The starting design is a 120-residue nanobody that sits against a bacterial HTH MerR-type domain-containing protein, meeting a mostly helical patch with all three CDR loops and a little framework.

The target sequence: MDIKKLYYSIGEVSKMTGLKQYVLRYWETEFKQLKPQKNRSGNRTYRQADIDTILTIKSLLYDKKFTIVGARKQLNSGVEGMGDGEEGSTSSGMSEKQKTALGEIKEELQKILDIIAE

The starting nanobody: EVQLLESGGGLVQPGGSLRLSCAASGFTFSKSWMSWVRQAPGKGPEWVSAIDKDGSEADYADSVKGRFTISRDNSKNTLYLQMNSLRAEDTAVYYCAKIVFGGPAKFDYRGQGTLVTVSS

Here is the predicted structure of the unmutated complex.
Amino acid sequence: MDIKKLYYSIGEVSKMTGLKQYVLRYWETEFKQLKPQKNRSGNRTYRQADIDTILTIKSLLYDKKFTIVGARKQLNSGVEGMGDGEEGSTSSGMSEKQKTALGEIKEELQKILDIIAE
Amino acid sequence: EVQLLESGGGLVQPGGSLRLSCAASGFTFSKSWMSWVRQAPGKGPEWVSAIDKDGSEADYADSVKGRFTISRDNSKNTLYLQMNSLRAEDTAVYYCAKIVFGGPAKFDYRGQGTLVTVSS
Repeated sequence: MDIKKLYYSIGEVSKMTGLKQYVLRYWETEFKQLKPQKNRSGNRTYRQADIDTILTIKSLLYDKKFTIVGARKQLNSGVEGMGDGEEGSTSSGMSEKQKTALGEIKEELQKILDIIAE
Repeated sequence: EVQLLESGGGLVQPGGSLRLSCAASGFTFSKSWMSWVRQAPGKGPEWVSAIDKDGSEADYADSVKGRFTISRDNSKNTLYLQMNSLRAEDTAVYYCAKIVFGGPAKFDYRGQGTLVTVSS
């Protein structure tokens, strides 16, 4: 029998995800989907759903190379629900708006790389 | 553009204290998350501490936790590192850094740094 914890501290989540605590706190300010509760002492408590959200953000930023802005737009447009068909019932899985956002992300990354390379 | 000027380093005995300062210009300091990074002779850079943009929360490397305190004064565009209970292994050039968030977070440090030498 494998009993899982209901709540995790920011330190535990940092170890589990390989992300520094300040990264987790920064994502909290940038992604409205990541809102861990705070306990009586003001310390963050994470549930599994919060950890799943963190892992989704990590995949978008690290594996799929989105910028913060691009990842936020992806999550706000309902990533799991992309193509659910409310407003976009007739559109493909990637709208013209999303294609434009991805192109802008690529250009922003190139500008940053050019600055660093000087 | 971005300018970071570190000061306050020096020679100190083990157990001593120093306060480092970093004057920032060329960017909106109050909107930037900031960090201290250090580099000991012959070693790669090591993250020391980070602080959010309003100074409300801070993180520390395990090696300095409880001994170092990062702080900032946004009205003066200045980042600080109070270093107490210094040890020989704290000997390094200390750099002030702007945190660049994207994929993995990166540290933008451009100053000359300030040398801290902990020796008897």

Every structure and binding effect here is predicted by computation, not measured in a lab. Numbering is sequential along each chain, with no antibody scheme.

The binder's W33, W47, A50, D59, I99, F101 and F107 gather around target Y22. Nearby, binder E57 and D59 form salt bridges with target R25, and E57 also pairs with target R44. Each mutant is built on and compared with the template, the best design so far.

Binder A58, in CDR2, only grazes target R25. Does A58T leave binding better or worse? Worse, by prediction. The mutant has no reliable pose, and so faint an original contact does not explain the decline.

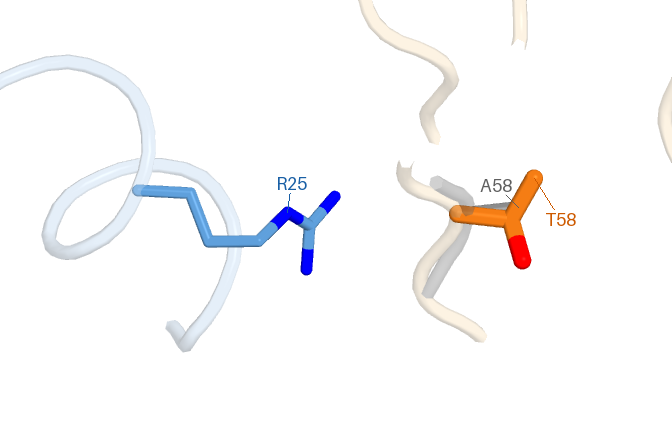
A58T on the earlier pose beside target R25, with the old side chain gray, the new one orange and the target blue. Dashes in these pictures mark polar contacts in a single prediction; the text follows the consensus of the predictions, so the two can differ.

In CDR3, binder P104 rests against target Y62. After P104E, does the nanobody bind more or less avidly? Less avidly, the prediction suggests. It cannot be placed with confidence, but proline's compact, rigid ring may suit this tyrosine better than a flexible, charged chain.

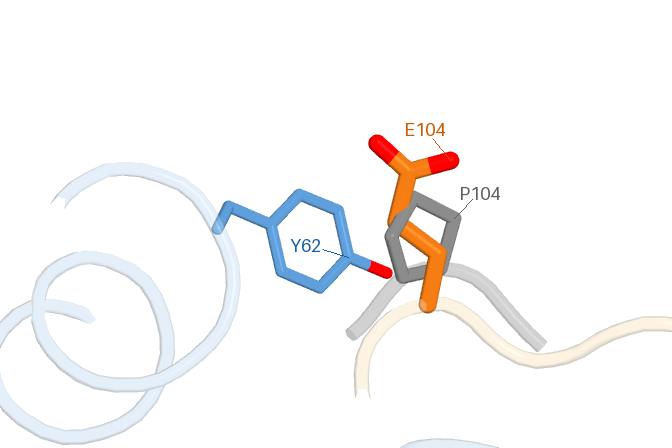
P104E on the earlier pose, beside target Y62.

Binder I99 and F101, both in CDR3, lie against target Y22, and F101 also meets target Y26. Before we order I99Y with F101L, does the pair hurt? Yes, predicted binding suffers badly, and no dependable pose emerges. Tyrosine might crowd the site while leucine gives up aromatic surface, though their effects cannot be separated.

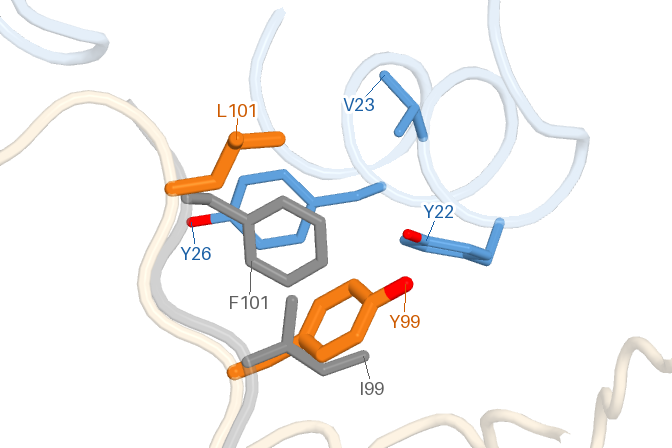
I99Y and F101L on the earlier pose, with target Y22, V23 and Y26.

Besides its salt bridge to target R25, binder D59 in CDR2 touches target Q21 and Y22 and hydrogen-bonds to the Y22 backbone. If we introduce D59K, should we expect improvement? No, expect a steep decline. The pose is uncertain, but a positive charge where an acid once paired with arginine is a likely problem.

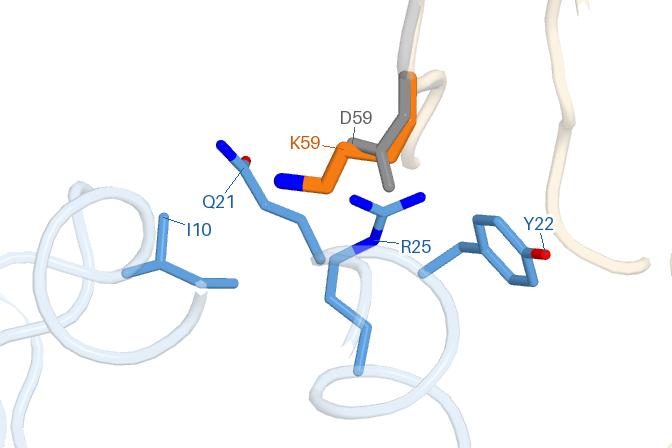
D59K on the earlier pose, with target I10, Q21, Y22 and R25.

Consider D59Q, which swaps that same partner of target R25 for a neutral amide. Does it raise, lower or preserve binding? It lowers predicted binding sharply, again without a trustworthy pose. Repulsion therefore seems unnecessary: losing aspartate's interactions without compensation may be enough.

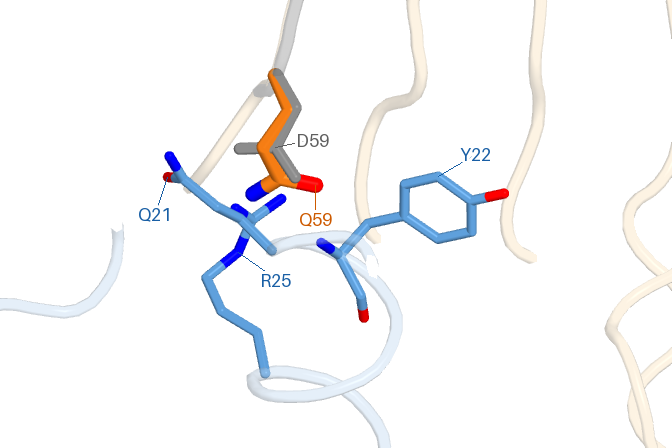
D59Q on the earlier pose, with target Q21, Y22 and R25.

D59W replaces the acid beside target Q21, Y22 and R25 with a large aromatic. Does this mutant lose affinity? No, it gains predicted affinity and becomes the template. In a shifted pose, W59 lies against target Y22 and R25, binder F101 reaches target V23, and binder E57 loses its bridge to target R44. The broad indole, well suited to tyrosine and arginine neighbors, plausibly repays the lost salt bridges in a way lysine and glutamine cannot.

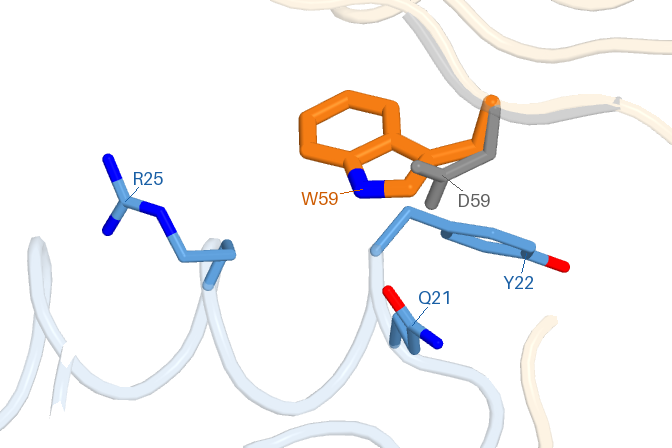
D59W with target Q21, Y22 and R25, the old binder laid onto the new pose.

In this template's CDR3, G103 brushes target L61 and Y62, while Y109 leans on target I116. Is binding better or worse with G103E and Y109R together? Worse, as computed. The binder moves, E103 only skims Y62, and R109 finds no lasting contact. Either the lost tyrosine packing or the loss of glycine's flexibility could be responsible.

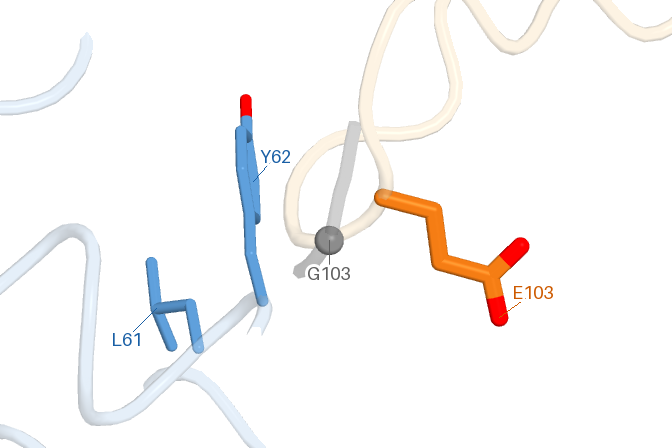
G103E beside target L61 and Y62.

Binder W33, in CDR1, spans target Y22, R25 and Y26, whereas K106 in CDR3 has no consistent partner. After W33N and K106F, is binding more or less avid? Far less avid, the prediction says, with no convincing pose. Removing the central tryptophan is the natural suspect, although K106F may contribute.

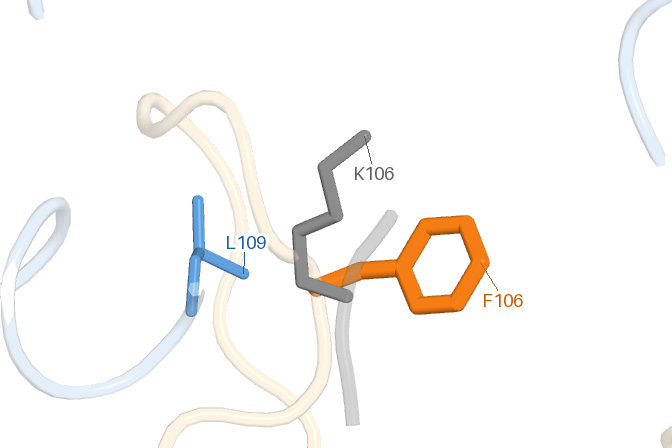
K106F on the earlier pose, near target L109.

What about ordering W33M alone: does replacing the ring against target Y22, R25 and Y26 hurt? Yes, modelled binding suffers greatly. Methionine reaches the same residues, but the pose changes and binder P45 loses contact with target I116. A thin, flexible chain probably cannot reproduce the fit of a flat indole, even among the same neighbors.

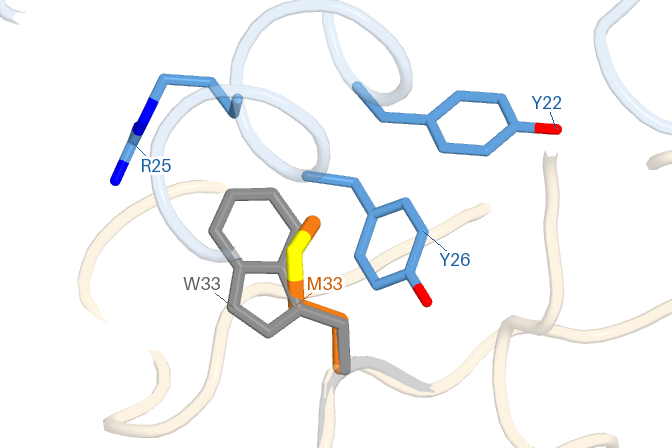
W33M with target Y22, R25 and Y26, the old binder laid onto the new pose.

Binder I99 presses on target Y22. Should we expect improvement from I99V, which trims away one carbon? No, expect a large decline. Valine scarcely reaches Y22, and binder F101 loses target V23. The packing here seems to depend on isoleucine's full length.

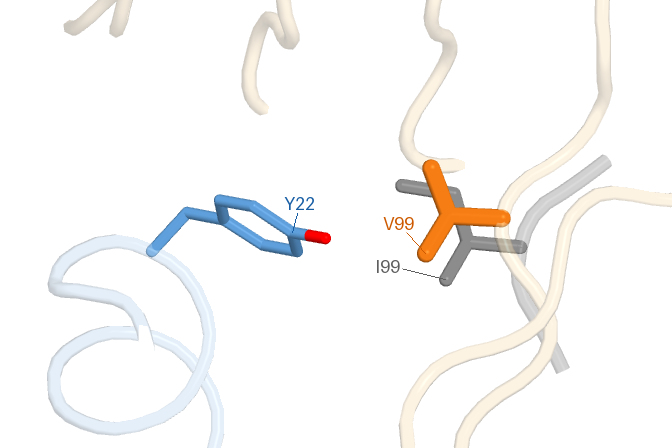
I99V beside target Y22.

Consider A105P, at a CDR3 alanine that lightly touches target Y22, V23 and Y62. Does it raise, lower or preserve binding? It raises predicted binding, and joins D59W in the template. P105 settles against Y22 and V23 as the pose adjusts, while binder F101 leaves V23 and binder P45 leaves target I116. Proline likely adds nonpolar contact and may also stiffen the loop.

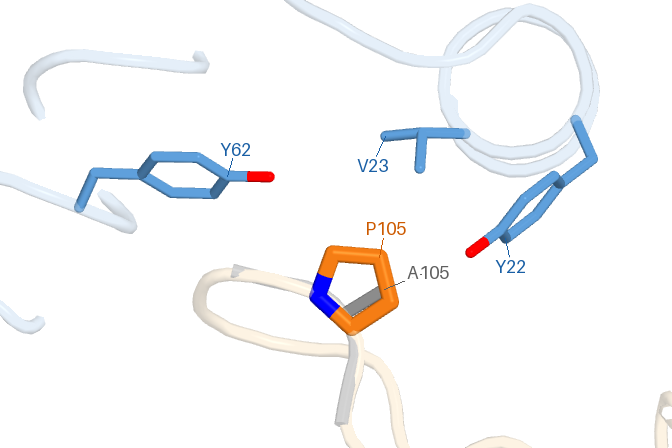
A105P with target Y22, V23 and Y62.

Binder F107, in CDR3, now makes only glancing contact with target Y22. Does the F107A mutant lose affinity? Yes, a great deal of predicted affinity is lost, and no reliable pose remains. That slight contact hardly accounts for the drop, so the ring may be supporting the loop's shape.

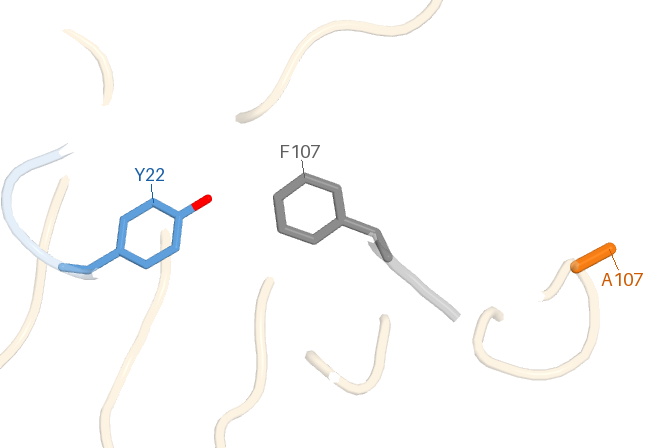
F107A on the earlier pose, beside target Y22.

The template's W59 covers target Q21, Y22 and R25. Does W59M leave binding better or worse? Far worse, by prediction. Methionine keeps Y22 and R25 but loses Q21. Elsewhere, binder E57 regains target R44, the binder's A58 backbone hydrogen-bonds to R25, and binder F107 closes on Y22. These additions apparently cannot make up for the indole's broad face.

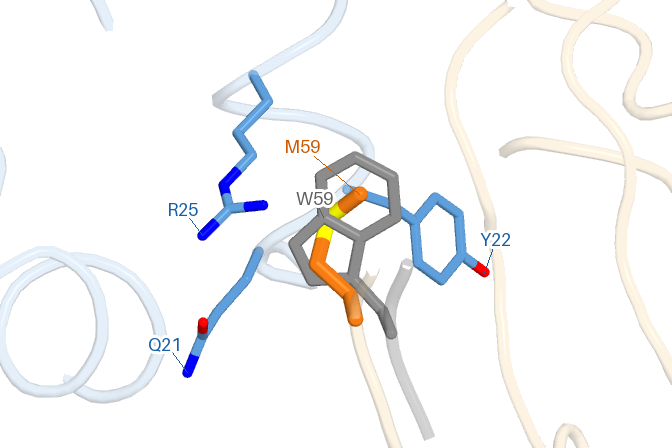
W59M with target Q21, Y22 and R25.

After W59L puts a branched chain in place of that same ring over target Q21, Y22 and R25, is binding more or less avid? Much less avid, the computation suggests, and the placement is uncertain. Together with methionine, this implies that hydrophobicity alone is not enough at position 59.

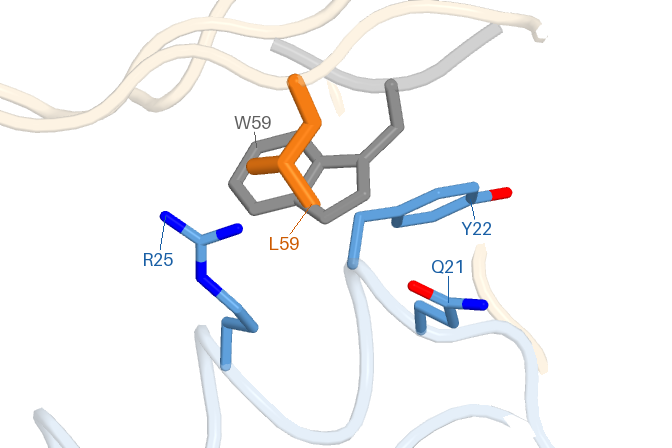
W59L with target Q21, Y22 and R25.

Binder G103 still just skims target L61 and Y62. Before G103M goes on the order sheet, does it hurt? Yes, predicted binding suffers severely. Methionine contacts target L19, K58, L61 and Y62, but the binder shifts and its P104 comes away from Y62. As may also be true of glutamate, a long side chain here seems to disturb how the loop sits.

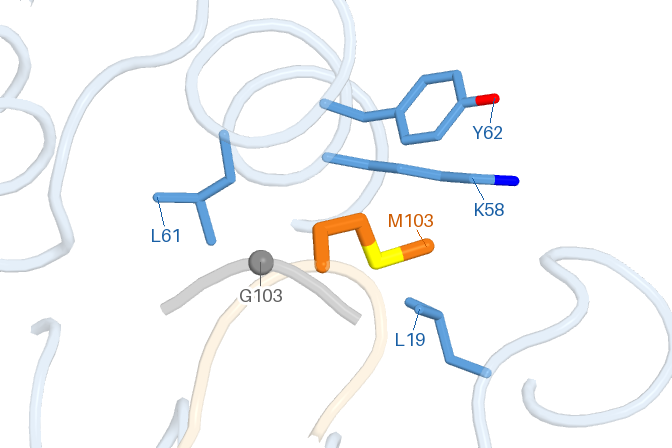
G103M with target L19, K58, L61 and Y62, the old binder laid onto the new pose.

Neither D52 in CDR2 nor Y109 in CDR3 holds a steady target contact in the current template. If we introduce D52N and Y109R, should we expect improvement? Yes, improvement is expected, and both enter the template. The new residues make no regular contact either, so contacts do not explain the gain. Both mutations make the binder's net charge more positive, which might matter, but neither can take the credit alone.

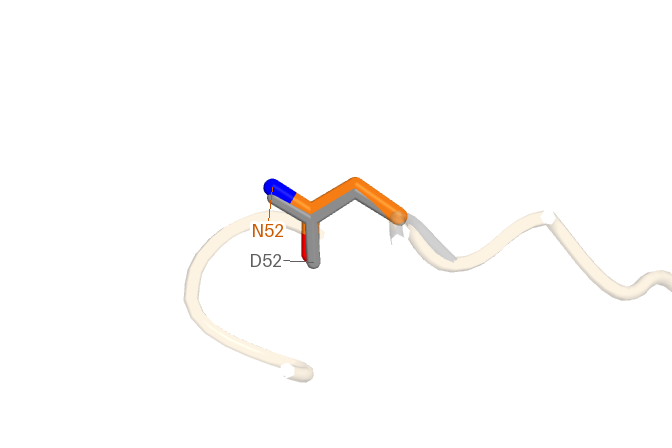
D52N, with no target residue close enough to draw.

Consider W33Y with P104L, changing the binder's tryptophan on target Y22, R25 and Y26 and its proline on target Y62. Does the pair raise, lower or preserve binding? It lowers computed binding greatly. Y33 retains only Y26, while L104 stays on Y62. Binder F101 gains target V23, and the binder's G103 backbone hydrogen-bonds to Y62. Reduced coverage at position 33 is a plausible cost, though leucine may share the blame.

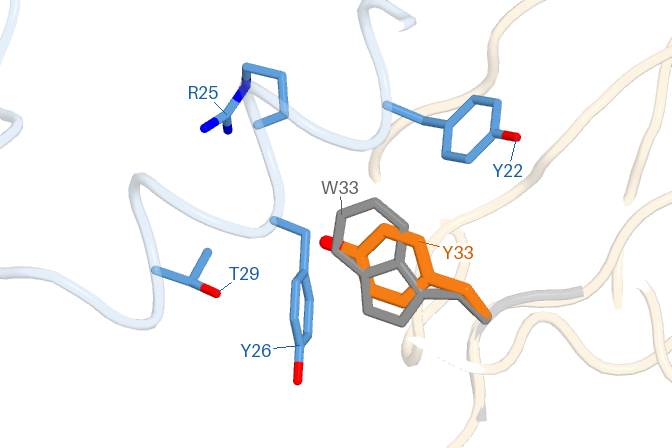
W33Y with target Y22, R25, Y26 and T29, the old binder laid onto the new pose.

Does P104L alone, replacing the proline against target Y62, lose affinity? Yes, predicted affinity is lost. Leucine still meets Y62, so proline's shape or backbone constraint probably matters, which would fit P104E too. The decline is milder than the double mutant's, suggesting that W33Y does harm of its own.

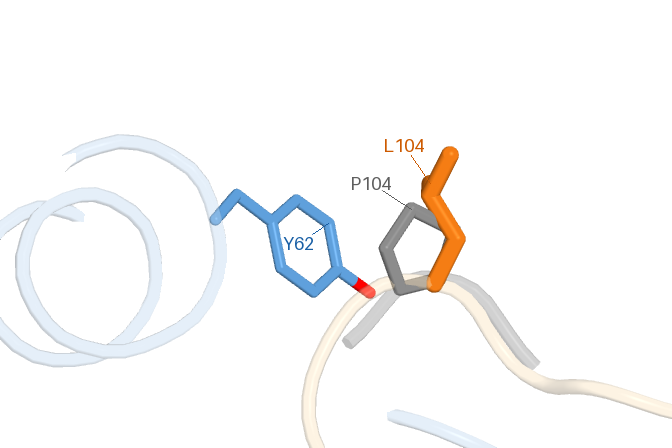
P104L beside target Y62.

The best design overall carries D52N, D59W, A105P and Y109R. It has a confidently modelled interface and is predicted to bind far better than the start.

Its sequence: EVQLLESGGGLVQPGGSLRLSCAASGFTFSKSWMSWVRQAPGKGPEWVSAINKDGSEAWYADSVKGRFTISRDNSKNTLYLQMNSLRAEDTAVYYCAKIVFGGPPKFDRRGQGTLVTVSS

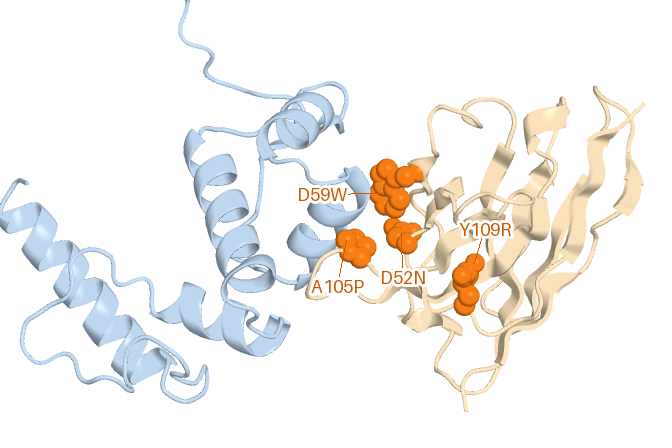
The whole final complex, with the target pale blue, the binder pale orange and side chains that differ from the start as orange spheres.

For this target, the predictions favor a binder that surrounds target Y22 and covers neighboring R25 and Y26 with broad aromatic surfaces. That means tryptophan at binder positions 33 and 59, with W47, A50, I99 and F101 completing the packing and E57 pairing with target R25. In CDR3, they favor proline at 104 against target Y62 and at 105 against target Y22 and V23. They also favor keeping binder G103 and F107 despite their light contacts, and adding N52 and R109 as a pair.

The changes to avoid are smaller substitutes for either tryptophan, trimming I99 or F107, long side chains at 103, threonine at 58 and replacing P104. Extra contacts elsewhere do not rescue predicted binding when the fit of these residues is disturbed.